Scientist: The target is an HMA domain-containing protein from Clostridia, possibly just one domain of it, and the site is mostly helical.

The target sequence is: MKTYKCEEMMCEGCVNRIKKGLDGAGIKNTVDLSVKTVTIDGDKDCEAAAVEILDDLGFSAVEV

The starting antibody Fv is: VH: QVQLQQSGAEVMKPGASVKISCKGTGYKYTFDVIEWVKQRPGHGLERIGEIHTFTKETNYNEKFRGKATFTADKSSKTAYMQLSSLTSEDSAVYYCARHDYRDYHLDYWGQGTSVTVSS VL: DVLMTQTPLSLPVSLGDQASISCRSSQSLLDMLGEDDLEWYLQKPGQSPKLLIYKGTIRASGVPDRFSGSGSGTDFTLKISRVEAEDLGVYYCFQSVSSNFTFGGGTKLEIK

Predicted structure:
């Protein structure tokens, strides 16, 4: 389980895009707009995939 | 170009099991979802369920729980569906189709695998 | 489960006619992004289904502009402005808003 900071996350629209993308890949996730974080509940392959998906959606992911 | 190649036709006896393969080529994403769809002769399309090829998570239409079992091999980009305890009602064409993580539309379909269960 | 009701079940046409196919869902197909998770597929005789329209209105690559999708929420329509022989087959709507995706029952487009 890892948490990433996504500074580009500015509104609920961003949250919804992230959740749809991660849910669409079958990756368990929690998105918190108030602190701009994405938490991934999965193994290291899921974590790497989540970073790739976030990048494809236009979000940087900095491990916190 | 994306292609889904399914295994060949099967003629089976009642009570047997069969395993159908669906191999993907021509796409770079490893996060695709494979849907399995049943079509009996003269009938419409019926979703069996899906496997997320990366996480191996599965979602089955409740009607097919215990009948169908999905597996996947990420390195060969091949998904499998096993049908157990075959009956004449399992005689159908079975399709695999895929969508990526961004959208759920099924943009690529396999050619279909005919399964015939005869007594 | 989301019930998908297509009408008509069979639509006999002459070549060159306009055709219109309806799909209604038991609940809204709008997703969390405000987009309709509704697709149209055509299955020609002896072939696998092919995607025609996604998100209710967007034509898939290579689909002629005589195909158009419209509607939102629970009511959707596929129109073919001028039917050609290659358009014959069974049309299915498909929803992907719920966790158990479902097809409509199909509409067979056939020659009178």
């Amino acid at each position: 389980m890892k948490t990433y900071k996504c500074e580009e996350m500015m509104c609920e629209g961003c949250v919804n895009r992230i959740k749809k993308g991660l849910d669409g890949a079958g990756i368990k996730n929690t998105v918190d707009l108030s602190v701009k974080t994405v938490t991934i509940d999965g193994d290291k392959d899921c974590e790497a995939a989540a970073v790739e998906i976030l990048d494809d959606l236009g979000f940087s992911a900095v491990e916190v | 170009q994306v292609q889904l190649q399914q295994s060949g036709a099967e003629v089976m006896k009642p009570g047997a099991s069969v395993k159908i393969s669906c191999k993907g080529t021509g796409y770079k994403y490893t996060f695709d979802v494979i849907e399995w769809v049943k079509q009996r002769p003269g009938h419409g399309l019926e979703r069996i369920g899906e496997i997320h090829t990366f996480t191996k998570e599965t979602n089955y239409n409740e009607k097919f729980r215990g009948k169908a079992t999905f597996t996947a091999d990420k390195s060969s980009k091949t998904a499998y569906m096993q049908l157990s305890s075959l009956t004449s009602e399992d005689s159908a064409v079975y399709y695999c189709a895929r969508h990526d993580y961004r959208d759920y539309h099924l943009d690529y379909w396999g050619q279909g695998t005919s399964v015939t269960v005869s007594s | 489960d989301v019930l998908m009701t297509q009408t008509p079940l069979s639509l006999p046409v002459s070549l060159g006619d306009q055709a219109s196919i309806s799909c209604r869902s038991s609940q809204s197909l709008l997703d969390m992004l405000g987009e309709d998770d509704l697709e149209w597929y055509l299955q020609k005789p002896g072939q696998s289904p092919k995607l025609l329209i996604y998100k209710g209105t967007i034509r898939a690559s290579g689909v002629p502009d005589r195909f158009s999708g419209s509607g939102s929420g629970t009511d959707f329509t596929l129109k073919i402005s001028r039917v050609e022989a290659e358009d014959l087959g069974v049309y299915y709507c498909f929803q992907s808003v719920s966790s158990n995706f479902t097809f409509g029952g199909g509409t067979k487009l056939e020659i009178k």

Where do they meet?

Colleague: The site spans target N16 to A25 and D45 to L57, both helical stretches, plus nearby loop residues, including G26 to K28. Numbering is sequential along each chain, and residues without a VH or VL label are the target's. All structures and binding effects here are predictions, so experiments might disagree.

Scientist: The first trial combines VH T55Q and VL M32N. Does it outperform the starting design?

Colleague: No, it is predicted to underperform, so the start remains the incumbent, our best design so far. VH T55 grazes A25, G26, I27 and C46, while VL M32 rests against N16 and hydrogen-bonds to it through its own backbone. The variant cannot be placed reliably, so neither replacement can be singled out.

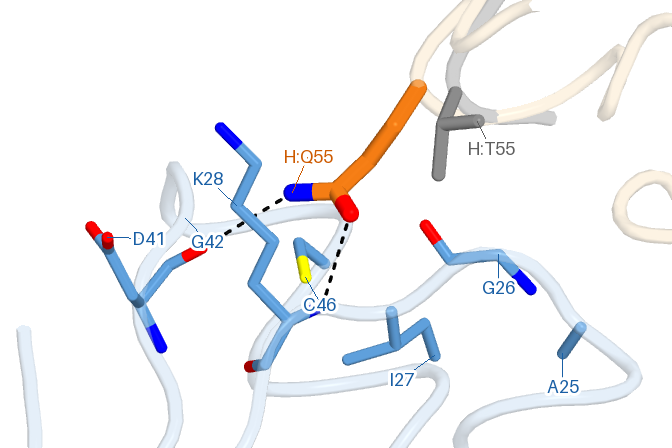
VH T55Q is shown near target A25 to K28 and C46, with the old side chain gray, the new one orange and target residues blue. The close-ups each come from a single predicted structure, whose polar contacts are dashed; a bond that most other predictions lack is treated as absent in the text.

Scientist: Are VH F54L, Y101W and R102K together likely to harm binding?

Colleague: No, they are predicted to help, and all enter the incumbent. VH L54 contacts I27 and D45, where phenylalanine meets D45, C46 and A49. VH W101 gives up tyrosine's G24 contact and hydrogen bond to D56, but keeps its other packing and reaches L57. VH K102 forms a salt bridge with D56, which arginine only brushes. Broader hydrophobic cover beside a charge pair plausibly helps, though the credit is shared.

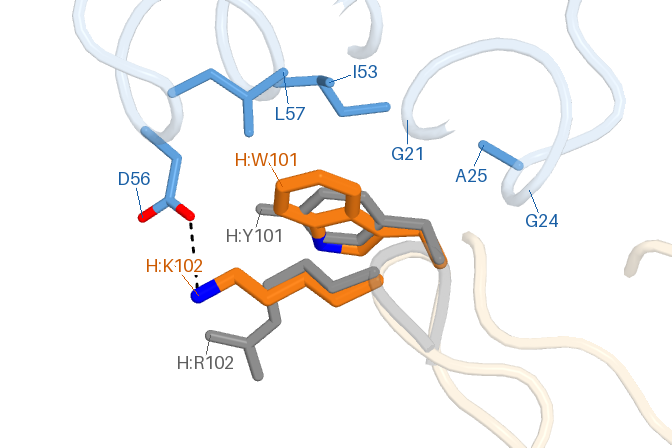
VH Y101W and R102K appear with target G21, A25, I53, D56 and L57.

Scientist: Is the variant with VH F31L and H52Y an improvement on the incumbent?

Colleague: Yes, a predicted improvement, and both are kept. VH F31 lies against A25, A49, E52 and I53, whereas leucine only skims that patch. VH Y52 loses histidine's hydrogen bond to the G26 backbone but extends its packing to G24. A broad ring may suit this stretch, where glycines leave the backbone exposed, but neither replacement is tested alone.

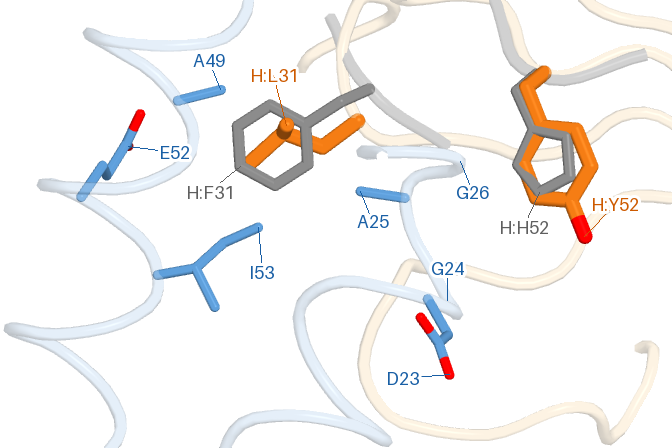
VH H52Y and F31L appear with target G24 to G26, A49, E52 and I53.

Scientist: Does VH L54V weaken or strengthen the association?

Colleague: It weakens the modelled association, so leucine stays. VH L54 touches I27, D45, C46 and A49, and valine retains only D45 and A49. The shorter side chain probably cannot span the patch, and new packing of VH L31 against A49 and I53 does not compensate.

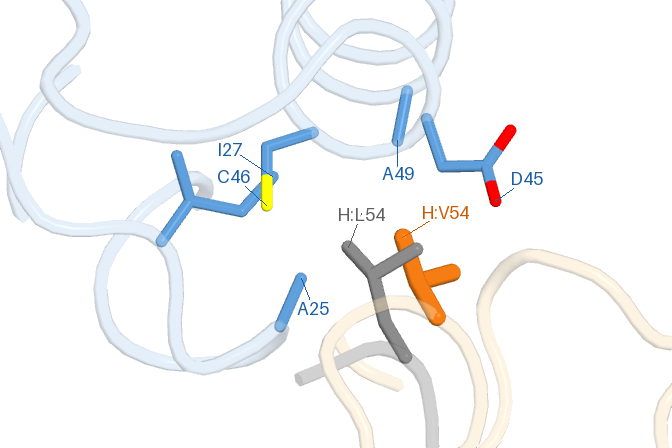
VH L54V is shown beside target I27, D45, C46 and A49.

Scientist: Is VL D37Y a gain or a loss for binding?

Colleague: A large predicted loss, so it is dropped. The salt bridge from VL D37 to K20 becomes a hydrogen bond. VL L33 also loses its packing against R17 and K20, and VH E57 its salt bridge with K28. This wider disruption suggests that the bulky ring shifts how the antibody sits.

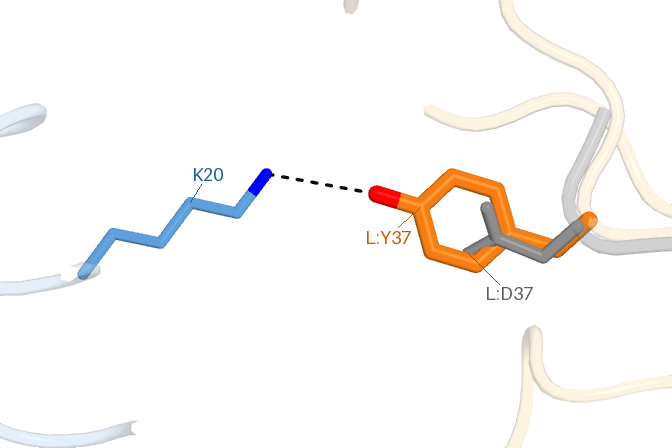
VL D37Y is shown near target K20, with the old binder laid onto the new pose.

Scientist: Do VH D32S, VL M32G and VL D37L loosen or tighten the grip?

Colleague: Neither; the computed grip is essentially unchanged, and the incumbent stands. VH position 32 has no stable contact either way. VL G32 gives up methionine's packing against N16, VL L37 loses the K20 salt bridge, and VL L33 leaves N16 and R17. VH T55 gains contact with G26, but that hardly explains why the losses cost so little.

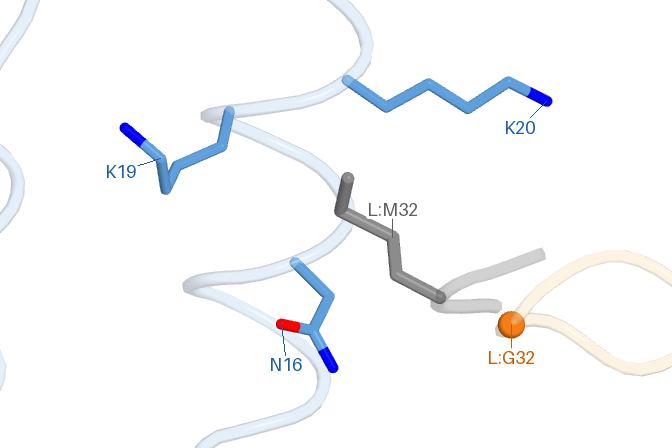
VL M32G appears with target N16, K19 and K20.

Scientist: Does VL D37S alone outperform the incumbent?

Colleague: No, they are predicted to perform alike, and aspartate stays. Serine loses the K20 salt bridge and makes no lasting contact in its place. That charge pair therefore seems dispensable, which points to bulk as tyrosine's problem.

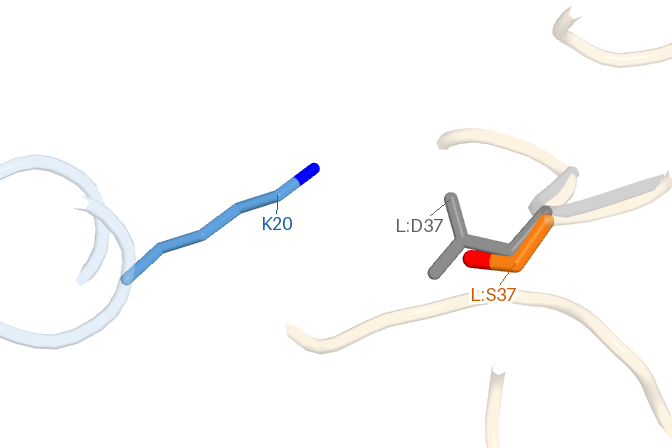
VL D37S is shown beside target K20.

Scientist: Are VH V33L and Y52R likely to be harmful?

Colleague: Yes, harm is predicted, and neither is kept. VH V33 grazes G24, while leucine has no steady contact. VH R52 hydrogen-bonds to the G24 backbone and touches G26, but lacks tyrosine's packing across G24 and A25. VH L31 gains A49, while VH E57 loses its bridge to K28. A flexible, charged chain may cover this surface less well than a ring, though either replacement could be responsible.

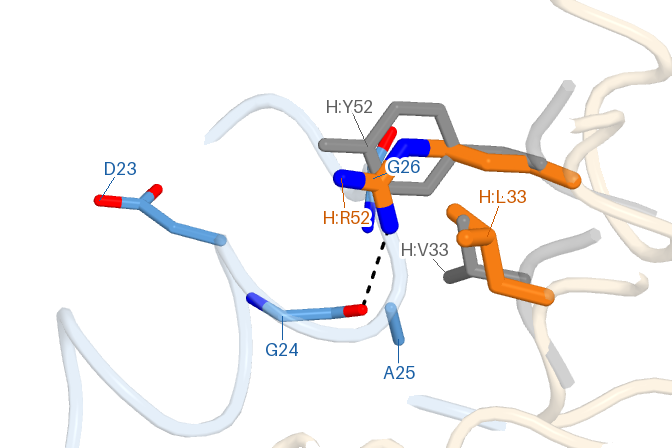
VH Y52R and V33L appear with target D23 to G26.

Scientist: Would VH Y52W with T55I improve on the incumbent?

Colleague: No, the prediction is a large step backward, so both are discarded. In the incumbent, VH Y52 covers G24 to G26, and VH T55 lightly touches A25, G26 and C46. Enlarging both might crowd the loop, but the variant has no dependable pose to confirm that.

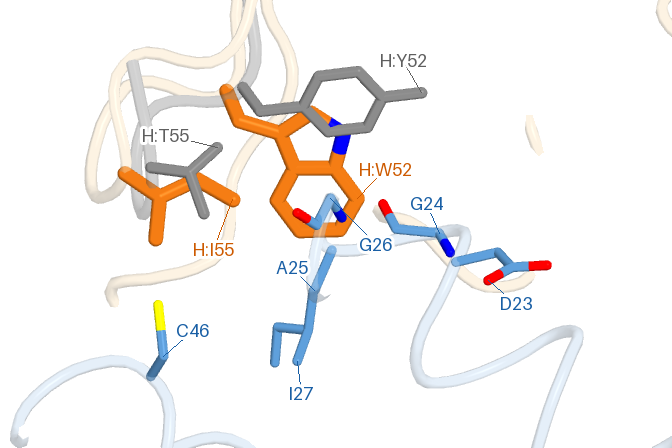
VH Y52W and T55I appear near target G24 to I27 and C46, with the variant laid onto the earlier design's pose.

Scientist: Do VH L54Q and VL L33N weaken or strengthen the association?

Colleague: They are expected to weaken it greatly, so both leucines remain. VH L54 sits against I27, D45, C46 and A49, and VL L33 against N16, R17 and K20. The variant's placement is uncertain. Polar amides may be poor substitutes for leucine's packing, since even arginine and lysine offer nonpolar stems, but the two effects cannot be separated.

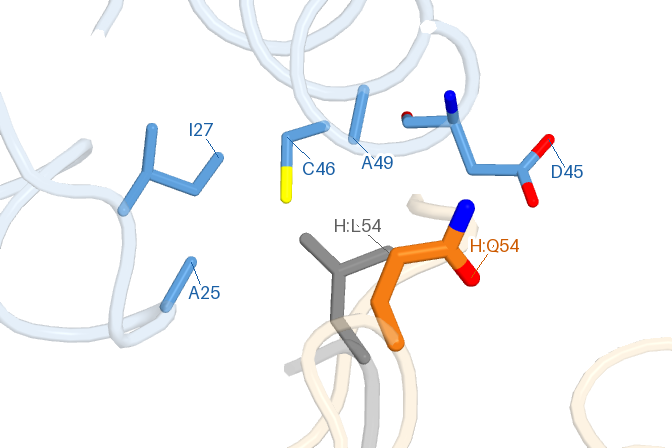
VH L54Q is shown with target I27, D45, C46 and A49.

Scientist: In your view, is VH V33A a gain or a loss?

Colleague: A predicted gain, and it joins the incumbent. Valine only brushes G24, and alanine makes no stable contact. However, VH L31 now reaches I53, and VL M32 reaches K20. The smaller side chain may let other residues settle closer to the target.

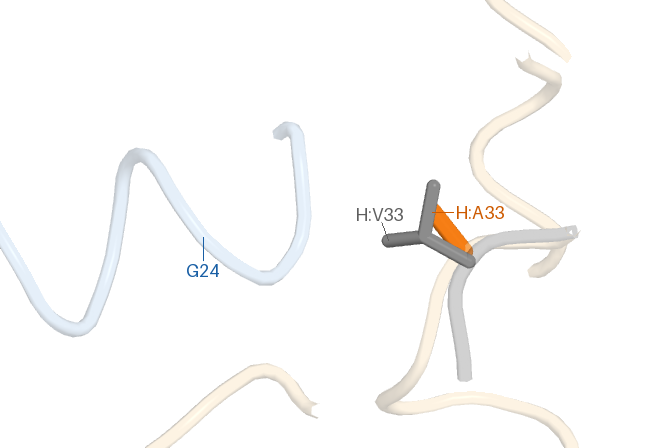
VH V33A is shown near target G24.

Scientist: What do VH Y52T and W101L do to the grip?

Colleague: They sharply weaken the modelled grip, and the incumbent holds. VH Y52 covers G24 to G26, while VH W101 links G21 and A25 on one helix with I53, D56 and L57 on the other. No reliable pose emerges for the variant. Removing both rings probably sacrifices too much packing surface, though each one's share is unknown.

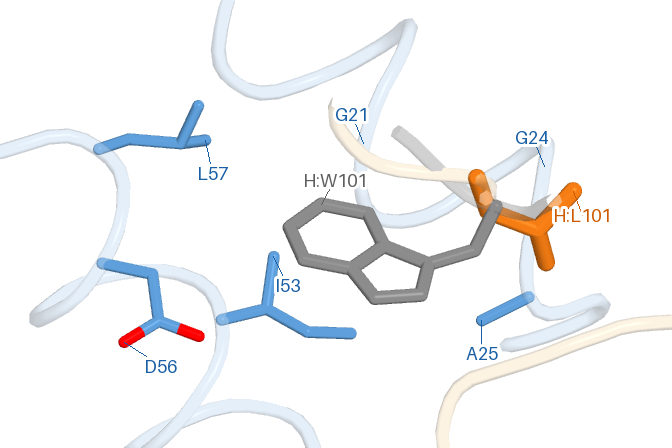
VH W101L appears with target G21, A25, I53, D56 and L57.

Scientist: Does the variant with VH L31I and T55N outperform the incumbent?

Colleague: No, their predicted binding is similar, so neither replacement is adopted. VH I31 trades leucine's packing against A49 and I53 for glancing contacts with A25, E52 and I53. VH N55 hydrogen-bonds to the backbone of G26, a residue threonine merely grazes. The changes may offset each other.

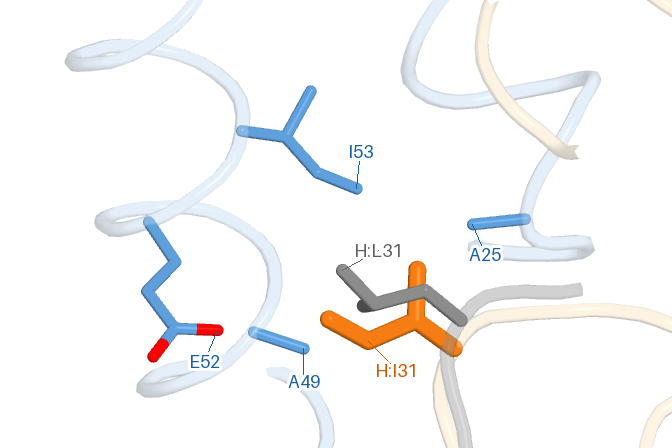
VH L31I is shown with target A25, A49, E52 and I53.

Scientist: Is VH Y52G likely to hurt binding?

Colleague: Yes, it is predicted to hurt badly, so tyrosine stays. Glycine loses the packing across G24 to G26, while VH L54 loses A49 and VH Y104 loses K20. This trial isolates the position, and suggests that the ring both covers the target and steadies other contacts.

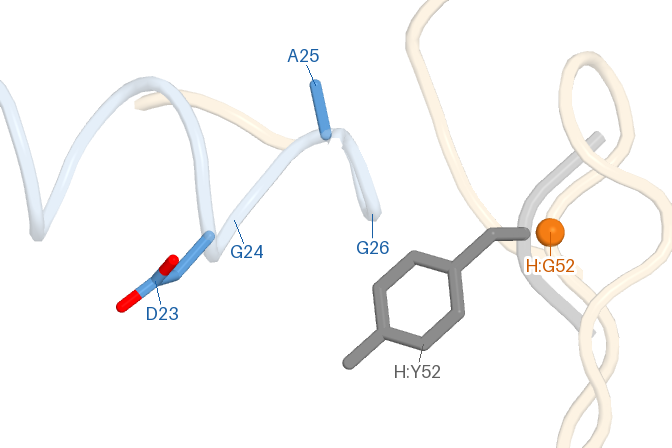
VH Y52G appears beside target D23 to G26.

Scientist: Is VH H99M an improvement on the incumbent?

Colleague: Yes, a computed improvement, and it is carried forward. Neither histidine nor methionine touches the target steadily. Yet VH Y104 gains hydrogen bonds to the backbone of K20 and G24, and VL D31 gains packing against K20. The effect looks indirect, perhaps through methionine changing how CDR-H3 is supported.

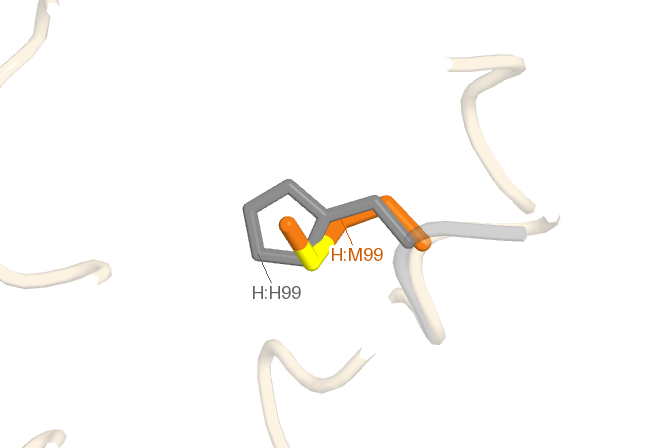
VH H99M is shown with no target residue close enough to be drawn.

Scientist: Do VH Y29F and T30I weaken or strengthen the association?

Colleague: They strengthen the predicted association, and both are kept. VH Y29 brushes E52, whereas phenylalanine has no steady contact, and neither does either residue at VH position 30. Neighbouring VH K28 gains packing against E52. The more hydrophobic pair may reshape CDR-H1, but neither can take sole credit.

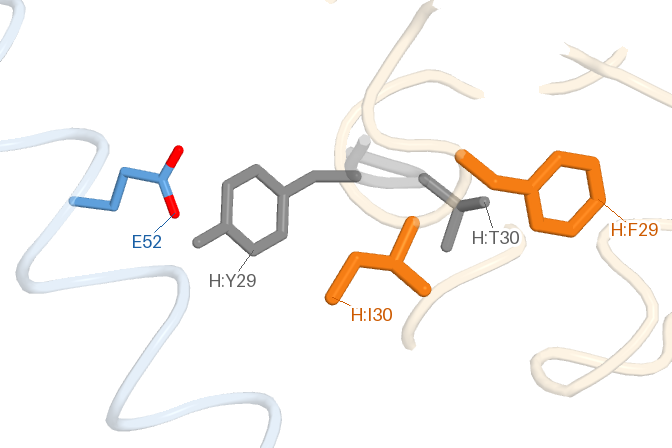
VH Y29F and T30I appear near target E52.

Scientist: Which design is best overall?

Colleague: This incumbent, which has a confidently modelled interface and is predicted to bind far better than the start. It carries VH Y29F, T30I, F31L, V33A, H52Y, F54L, H99M, Y101W and R102K, with VL unchanged.

Its sequence is: VH: QVQLQQSGAEVMKPGASVKISCKGTGYKFILDAIEWVKQRPGHGLERIGEIYTLTKETNYNEKFRGKATFTADKSSKTAYMQLSSLTSEDSAVYYCARMDWKDYHLDYWGQGTSVTVSS VL: DVLMTQTPLSLPVSLGDQASISCRSSQSLLDMLGEDDLEWYLQKPGQSPKLLIYKGTIRASGVPDRFSGSGSGTDFTLKISRVEAEDLGVYYCFQSVSSNFTFGGGTKLEIK

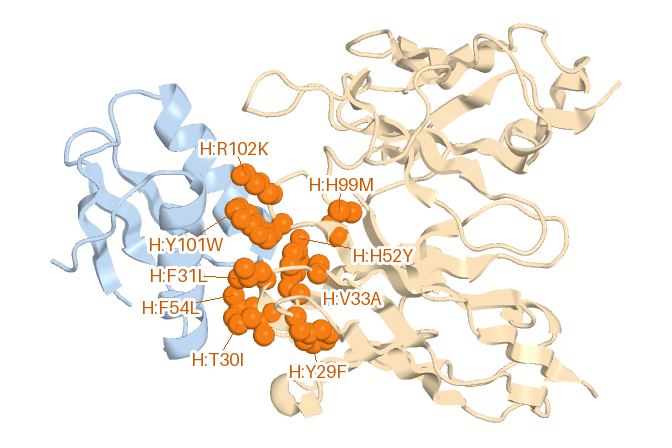
The whole final complex shows the target in pale blue and the binder in pale orange, with side chains that differ from the start as orange spheres.

Scientist: So what does this target want from a binder?

Colleague: The predictions favor aromatic cover over its small residues, with VH Y52 on A25 and G26, VH W101 spanning the helices, and VH Y104 hydrogen-bonding to the backbone of K20 and G24. Leucines supply the surrounding packing: VH L54 against I27, D45, C46 and A49, VH L31 against A49 and I53, and VL L33 against N16, R17 and K20.

Complementary charges complete the modelled interface. VH K28, VH K102 and framework VH K74 pair with E52, D56 and D45, respectively. VL D31 and VL D37 both pair with K20, although the VL D37 bridge appears optional. Away from direct contact, the predictions favor a small alanine at VH position 33 and methionine at VH position 99.

They argue against removing the VH Y52 ring, shortening VH L54 to valine, or putting bulky tyrosine at VL position 37. On paired evidence only, they also disfavor enlarging VH Y52 and VH T55 together, or making both VH L54 and VL L33 polar.